A nanobody against a strand and helix of TonB

The nanobody covered a surface of the energy transducer TonB, from Sphingomonadaceae, where an exposed strand lay beside a helix. The strand offered backbone hydrogen bonds and an acidic side chain, while the helix presented nonpolar patches among charged residues. All structures and binding effects described here were predicted by computation, and none was measured.

Target sequence: MMKARHYYLSAIAALGALGIASPGQAADAAFEAKVVKLVTAFYSYPRSAELRQEEGRARVRIVIAGSGKPVSIELVESTGSQILDREAVRIPTKVGTYPAPPGGSAYTIIVPIRWKIS

Starting nanobody: QVQLVESGGGSVQPGGSLRLSCVVSGYTSILFTYGWFRQVPGKGLEWVSGIDLVWDKTYYADSVKGRFTISQDNAKNTVYLQMNSLKPEDTAMYYCAASTGVGIPGGLGRYWGKGTQVTVSS

This is the structural model for those sequences.
């Protein structure tokens, strides 16, 4: 159980410190952190991929409407596994409605999702 | 690299039927959505139908619901659009499209074919 969350959290660690000069950049960073946290909550290792020892990192582009509705979820970096790539697109859809983006217009974020077997 | 090739267009009388095919080749394992769009010369693209392979759902524009059916044969890498009860208003160039993701119906098309003409007239 806890292994899946451990792997996902290590992929997120690369999103660390930033130099924010304006309130708009701080609001964006806070919003992006909320999105990453929501996506992380739905992380899973598909059983068939785990049994086949398939690993990889996906990057997924999520476009969130001003209302918080996900308008598009696209794979932009493949894991090399069709099973993991399908799950990478599926995980952000499981969030349902996202928080409304700052500024009230559509917001684009790229989220990494990594699968690694310990 | 992904390539889409449409076929099955032609001329038909009102009330007739046509089946469009879209053969998909290349790196198809990253494609999760297919769709059909159409365009009348001088008009914008109109979304017609889509199929979502992540959730196994099909979608249709209101103008074609009940008359058109989208389907996919994974073994042949082919997407179909069965068009029944055709009307003169269905006359257009029909395009197949594919995407690496999912979204609202009518939204996603990263890869496009060159189109196949459908003409419905007496």
């Amino acid at each position: 159980m806890m292994k899946a969350r451990h792997y996902y959290l290590s992929a997120i660690a690369a999103l660390g410190a930033l130099g924010i000069a304006s309130p708009g950049q701080a609001a964006d960073a806070a919003f992006e952190a909320k999105v990453v946290k929501l996506v992380t909550a739905f992380y899973s290792y598909p059983r068939s991929a785990e049994l086949r020892q398939e690993e990889g990192r996906a990057r997924v582009r999520i476009v969130i409407a001003g209302s918080g509705k996900p308008v598009s979820i696209e794979l932009v970096e493949s894991t090399g596994s069709q099973i993991l790539d399908r799950e990478a697109v599926r995980i952000p859809t499981k969030v349902g409605t996202y928080p409304a983006p700052p500024g009230g217009s559509a917001y684009t974020i790229i989220v990494p999702i990594r699968w690694k077997i310990s | 690299q992904v390539q889409l090739v449409e076929s099955g267009g032609g001329s038909v009388q009102p009330g007739g039927s046509l089946r469009l095919s879209c053969v998909v080749s290349g790196y198809t394992s990253i494609l999760f959505t297919y769709g059909w769009f159409r365009q009348v010369p001088g008009k914008g693209l109109e979304w017609v139908s889509g199929i979502d392979l992540v959730w196994d759902k099909t979608y249709y524009a209101d103008s074609v619901k009940g008359r058109f059916t989208i389907s996919q044969d994974n073994a042949k890498n082919t997407v179909y659009l069965q068009m029944n009860s055709l009307k003169p208003e269905d006359t257009a160039m029909y395009y197949c499209a594919a995407s690496t993701g999912v979204g609202i119906p009518g939204g996603l098309g990263r890869y496009w074919g060159k189109g196949t003409q459908v003409t419905v007239s007496s």

Residues were numbered sequentially along each chain, without an antibody numbering scheme. In the binder's CDR3 loop, Thr100, Val102 and Ile104 paired backbone to backbone with target Leu75, Ile73 and Val71, respectively, while binder Ser99 and Arg110 engaged target Glu74. CDR1 and CDR2 mainly covered the helix side, from target Gln82 to Lys94. This design was the first reference, meaning the best design so far, on which each round was built and against which it was judged.

Round 1 combined Thr33Val in CDR1 with Ile104Val and Gly107Leu in CDR3, and ranked far lower. The variant could not be placed reliably on the target. Of the original residues, only Ile104 had made steady contact, with target Val71. Shortening it may have loosened that fit, but the three effects could not be separated.

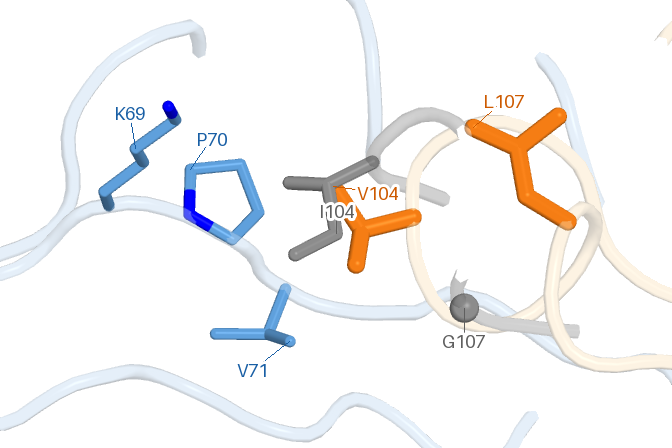
Ile104Val and Gly107Leu laid onto the reference pose near target Lys69, Pro70 and Val71, with old side chains gray, new ones orange and target residues blue. Only one of the repeated predictions is pictured each time, with dashes for its possible hydrogen bonds; the text goes by what most predictions agree on, which may be fewer bonds.

In round 2, Val102Leu in CDR3 sent computed binding sharply down. Valine had paired with the backbone of target Ile73 and rested against Val89, linking strand and helix. Leucine gave no trustworthy pose. It reaches farther and favors strands less than valine, so even this conservative swap may have disturbed the pairing.

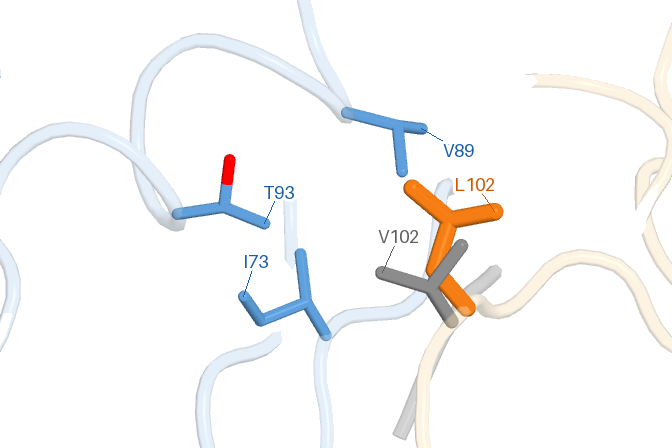
Val102Leu beside target Ile73, Val89 and Thr93.

Round 3 tried Gly103Phe in CDR3, which was predicted to strengthen binding and entered the reference. Glycine had only grazed target Val71 and Ser72, and phenylalanine made no lasting contact. Elsewhere, binder Tyr27 and Ser29 gained hydrogen bonds to target Ser78 and Gln82, and binder Val102 settled against target Ile73, though binder Phe32 lost target Val89. Replacing a flexible glycine may have helped indirectly by steadying the loop.

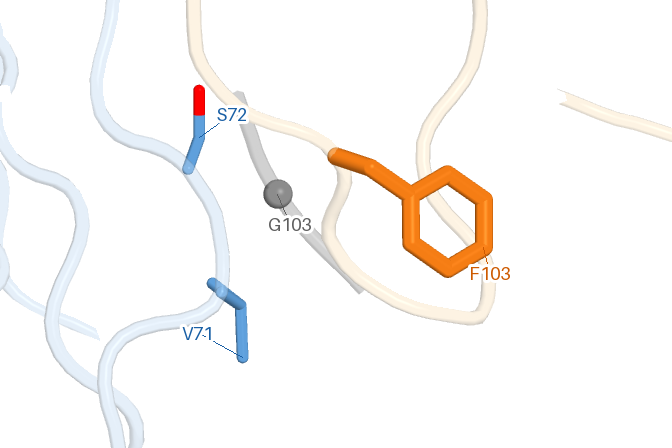
Gly103Phe near target Val71 and Ser72.

Gly101Lys, also in CDR3, ranked far worse in round 4. This glycine had lightly touched target Ile73 and Glu74, and with lysine the model found no dependable arrangement. A positive charge might seem suited to the glutamate, but there may have been little room for a side chain between the paired strands.

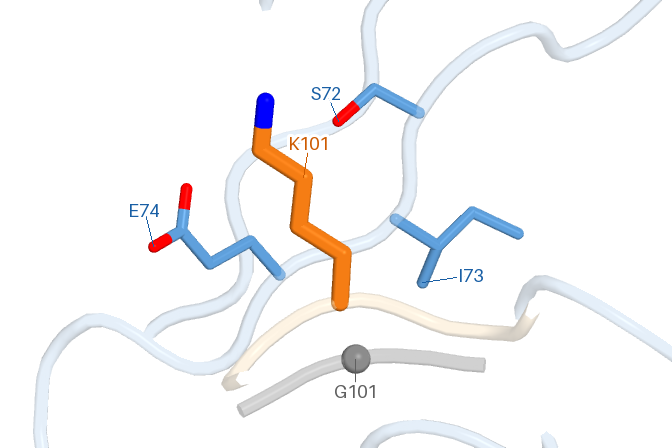
Gly101Lys alongside target Ser72, Ile73 and Glu74.

Round 5 introduced Ile104Tyr in CDR3 and came out far behind in the prediction. In the reference, isoleucine lay against target Val71 and Ser72, whereas the variant's placement was uncertain. A long ring with a polar tip plausibly fitted this end of the strand less well than a compact, branched hydrocarbon.

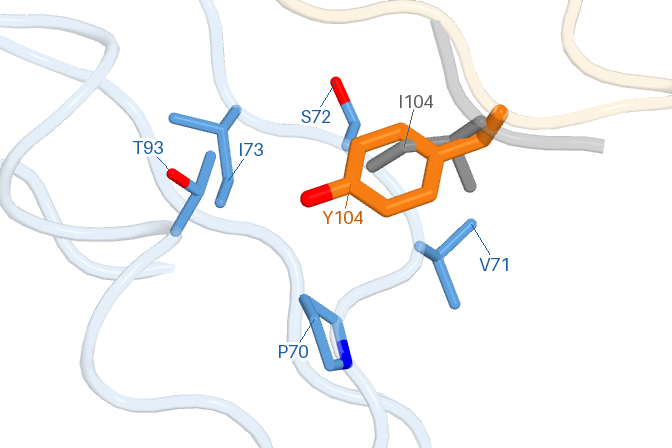
Ile104Tyr with target Pro70, Val71, Ser72, Ile73 and Thr93.

With Trp55Phe in CDR2, computed binding went up in round 6, and the change was kept. Tryptophan had covered target Arg90, Thr93 and Lys94. Phenylalanine retained the first two, and binder Leu53 gained a backbone hydrogen bond to target Arg86. The smaller ring may have let the loop sit better on the helix.

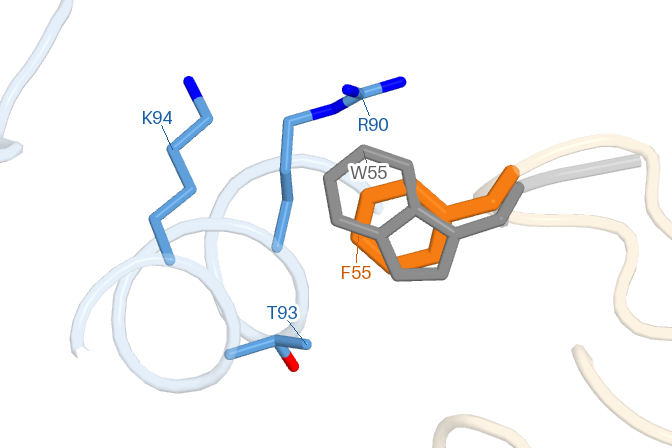
Trp55Phe beside target Arg90, Thr93 and Lys94.

Round 7 made the CDR3 change Arg110Leu, which was predicted to weaken binding greatly. Arginine had formed a salt bridge with target Glu74, despite lying near the like charge of target Arg61. Leucine could offer the glutamate neither charge nor hydrogen bonds, a possible reason why no reliable complex emerged.

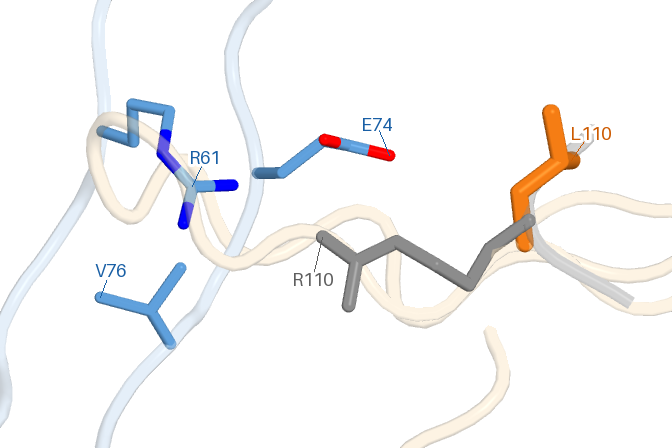
Arg110Leu laid onto the reference pose near target Arg61, Glu74 and Val76.

Arg110Gln, in round 8, ranked about level with the reference, so arginine stayed. Glutamine still touched target Glu74, but the salt bridge disappeared, as did the hydrogen bonds from binder Ser99 to Glu74 and from binder Leu53 to target Arg86. The charge was therefore dispensable. Perhaps a polar side chain sufficed where leucine had not, with less repulsion from target Arg61 offsetting the losses.

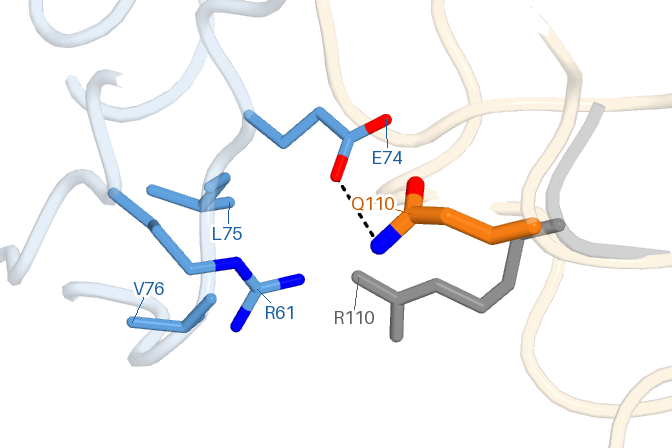
Arg110Gln with target Arg61, Glu74, Leu75 and Val76.

Round 9 joined Phe55Trp in CDR2 to Ile104Val and Gly106Thr in CDR3, and computed binding fell steeply. There was no secure pose to inspect. The variant undid an earlier gain on the helix, trimmed the side chain touching target Val71 and Ser72, and replaced a glycine that had no steady contact. Ile104Val had now appeared in two large losses, though never alone.

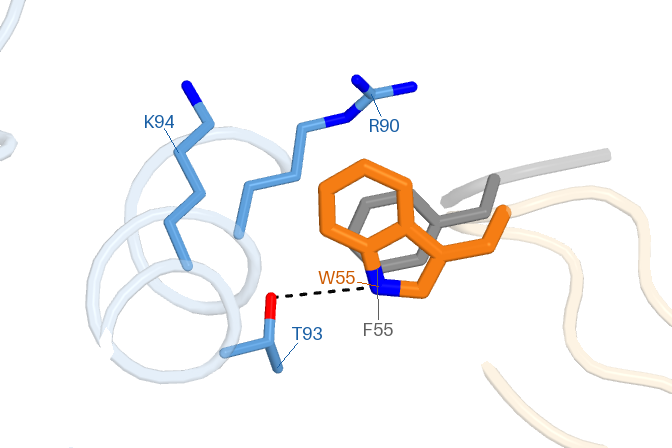
Phe55Trp near target Arg90, Thr93 and Lys94.

Phe55Ser in CDR2, with Ser99Arg and Thr100Ile in CDR3, ranked much lower in round 10, and the binder's position was unresolved. The changes removed the ring lying on target Arg90 and Thr93, the serine bonded to target Glu74, and the threonine hydroxyl bonded to the backbone of target Leu75. Isoleucine branches like threonine but cannot make that last bond. Any of these losses could have mattered.

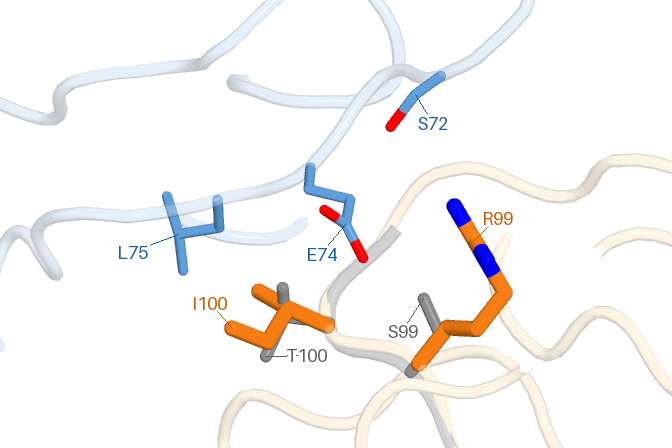
Thr100Ile and Ser99Arg laid onto the reference pose by target Ser72, Glu74 and Leu75.

Round 11 brought Phe32Met in CDR1 together with Leu53Tyr and Phe55Leu in CDR2. It came out ahead in the prediction, and all three were carried forward. Methionine kept phenylalanine's contacts with target Asp85 and Arg86 and added Leu75 and Val89, perhaps because its flexible chain could bend between strand and helix. Tyr53 leaned on target Arg86 in place of the earlier backbone hydrogen bond, while Leu55 kept only target Thr93. Binder Val102 also reached Thr93, but binder Val54, Ser99 and Thr100 each gave up an interaction. This round alone could not assign the credit.

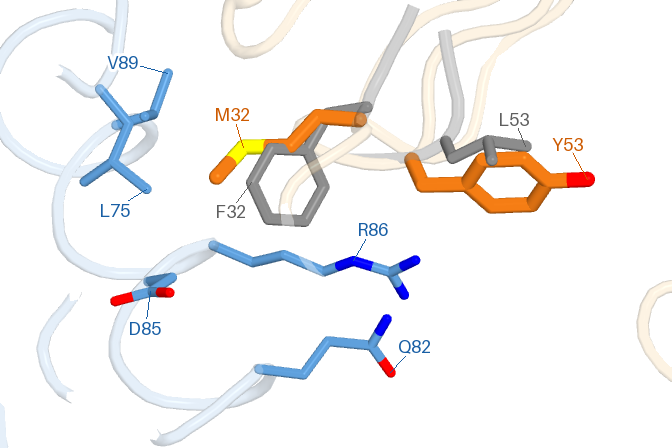
Phe32Met and Leu53Tyr with target Leu75, Gln82, Asp85, Arg86 and Val89.

Round 12 reversed one CDR2 change with Tyr53Leu and ranked worse. Leucine only brushed target Arg86, and although some neighboring contacts formed, binder Val102 lost target Thr93 and binder Ile104 lost target Pro70. This isolated a benefit of tyrosine, probably because its broad ring suited the long arginine side chain.

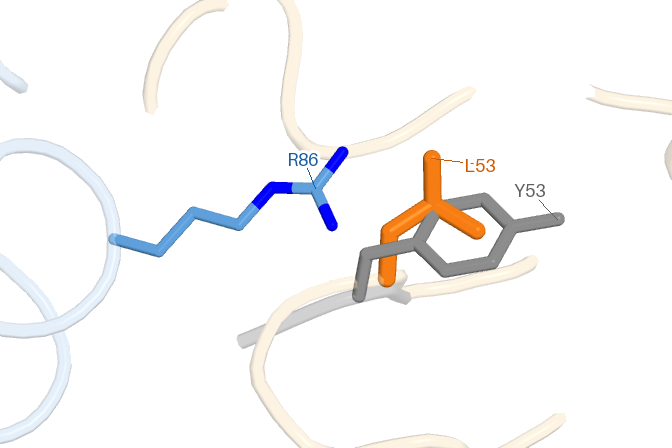
Tyr53Leu beside target Arg86.

Leu55Phe, the other CDR2 reversal, left computed binding essentially unchanged in round 13, and leucine remained. Phenylalanine touched target Arg90 as well as Thr93, and CDR3 gained contacts with target Leu75 and Val89, but binder Tyr53 came off target Arg86. These shifts apparently balanced, suggesting that Leu55 had contributed little to the gain in round 11.

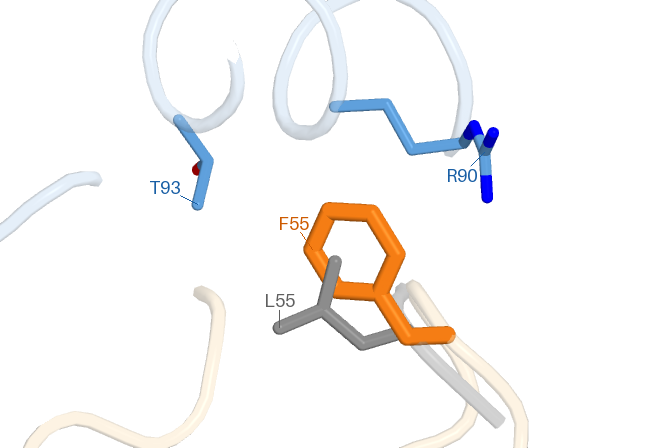
Leu55Phe near target Arg90 and Thr93.

In round 14, Ser29Arg in CDR1 was predicted to weaken binding. Arginine preserved the backbone hydrogen bond to target Gln82 and added a bond to the backbone of target Gly80. The contacts did not explain the decline, and serine was retained.

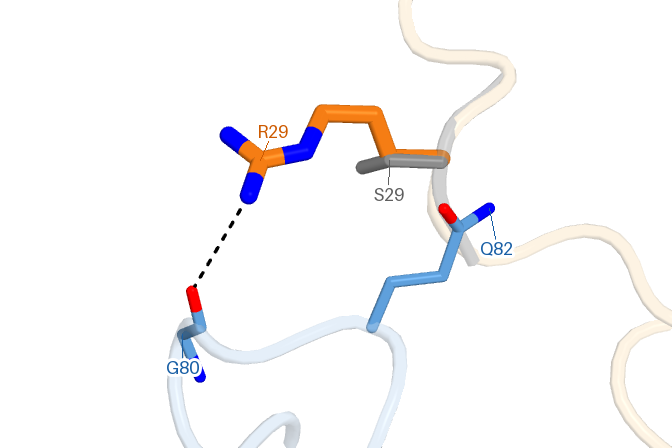
Ser29Arg with target Gly80 and Gln82.

Round 15 put Val54Trp into CDR2, and the variant fell far behind in the prediction. Valine had nestled against target Val89 and Arg90, with a backbone hydrogen bond to the latter. No convincing pose was found with tryptophan, whose bulk may have prevented such a close approach to the helix.

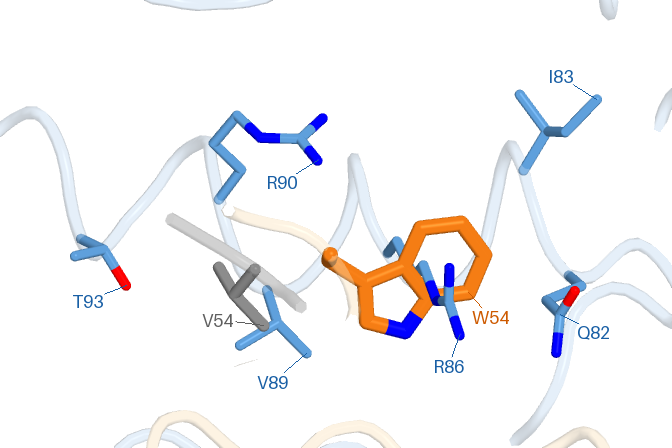
Val54Trp laid onto the reference pose near target Arg86, Val89, Arg90 and Thr93.

Round 16 combined Met32Gly in CDR1 with Ile104Phe and Arg110Tyr in CDR3, and ranked far worse. It removed the methionine spanning strand and helix, put a ring where isoleucine had met target Pro70, Val71 and Ser72, and gave up the salt bridge to target Glu74. The new contacts could not be established, nor could any one change be blamed.

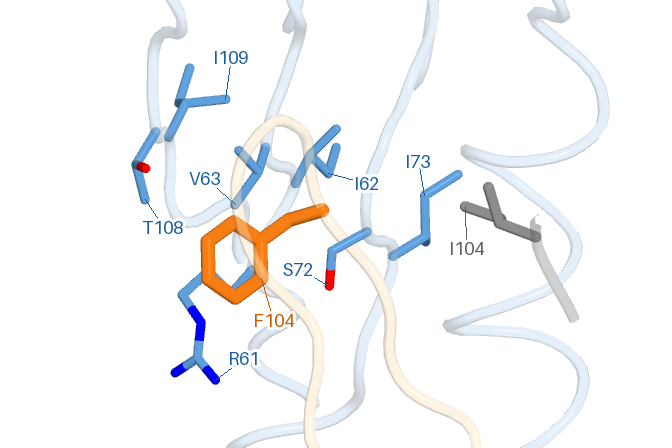
Ile104Phe laid onto the reference pose, with target residues including Arg61, Val63, Ser72 and Ile73.

The best design overall was the reference from round 11. It ranked far higher than the starting nanobody and differed from it by Phe32Met, Leu53Tyr, Trp55Leu and Gly103Phe. Its interface was predicted with confidence.

Final nanobody: QVQLVESGGGSVQPGGSLRLSCVVSGYTSILMTYGWFRQVPGKGLEWVSGIDYVLDKTYYADSVKGRFTISQDNAKNTVYLQMNSLKPEDTAMYYCAASTGVFIPGGLGRYWGKGTQVTVSS

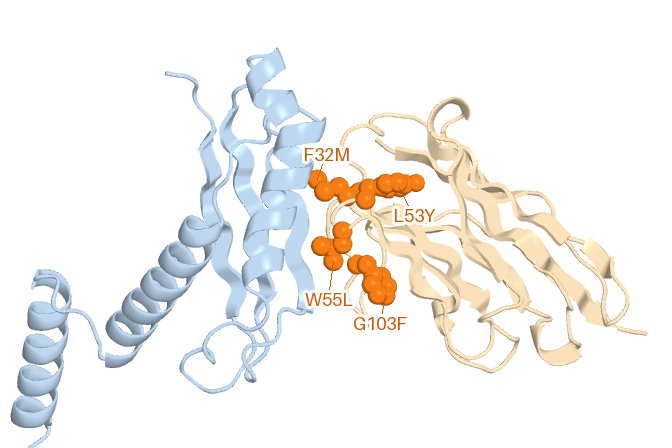
The final complex, with the target pale blue, the binder pale orange and side chains that differ from the start as orange spheres.

Along the target strand, the predictions favored a CDR3 that paired through Thr100 and Val102 with target Leu75 and Ile73, kept Gly101 small, and placed Ile104 against target Pro70 to Ser72. Phenylalanine was preferred to glycine at binder position 103 despite making no steady contact. At binder position 110, arginine or the polar glutamine suited target Glu74, whereas leucine did not.

On the helix, the favored binder placed the Tyr53 ring on target Arg86, the compact Val54 against target Val89 and Arg90, and a medium-sized hydrophobic residue, leucine or phenylalanine, at position 55 by target Thr93. Binder Met32 bridged helix and strand, though its own contribution was never isolated, while binder Ser29 and Ile30 held target Gln82 and Leu75. The predictions argued against arginine at binder position 29, and strongly against the larger side chains tried at 54, 101, 102 and 104.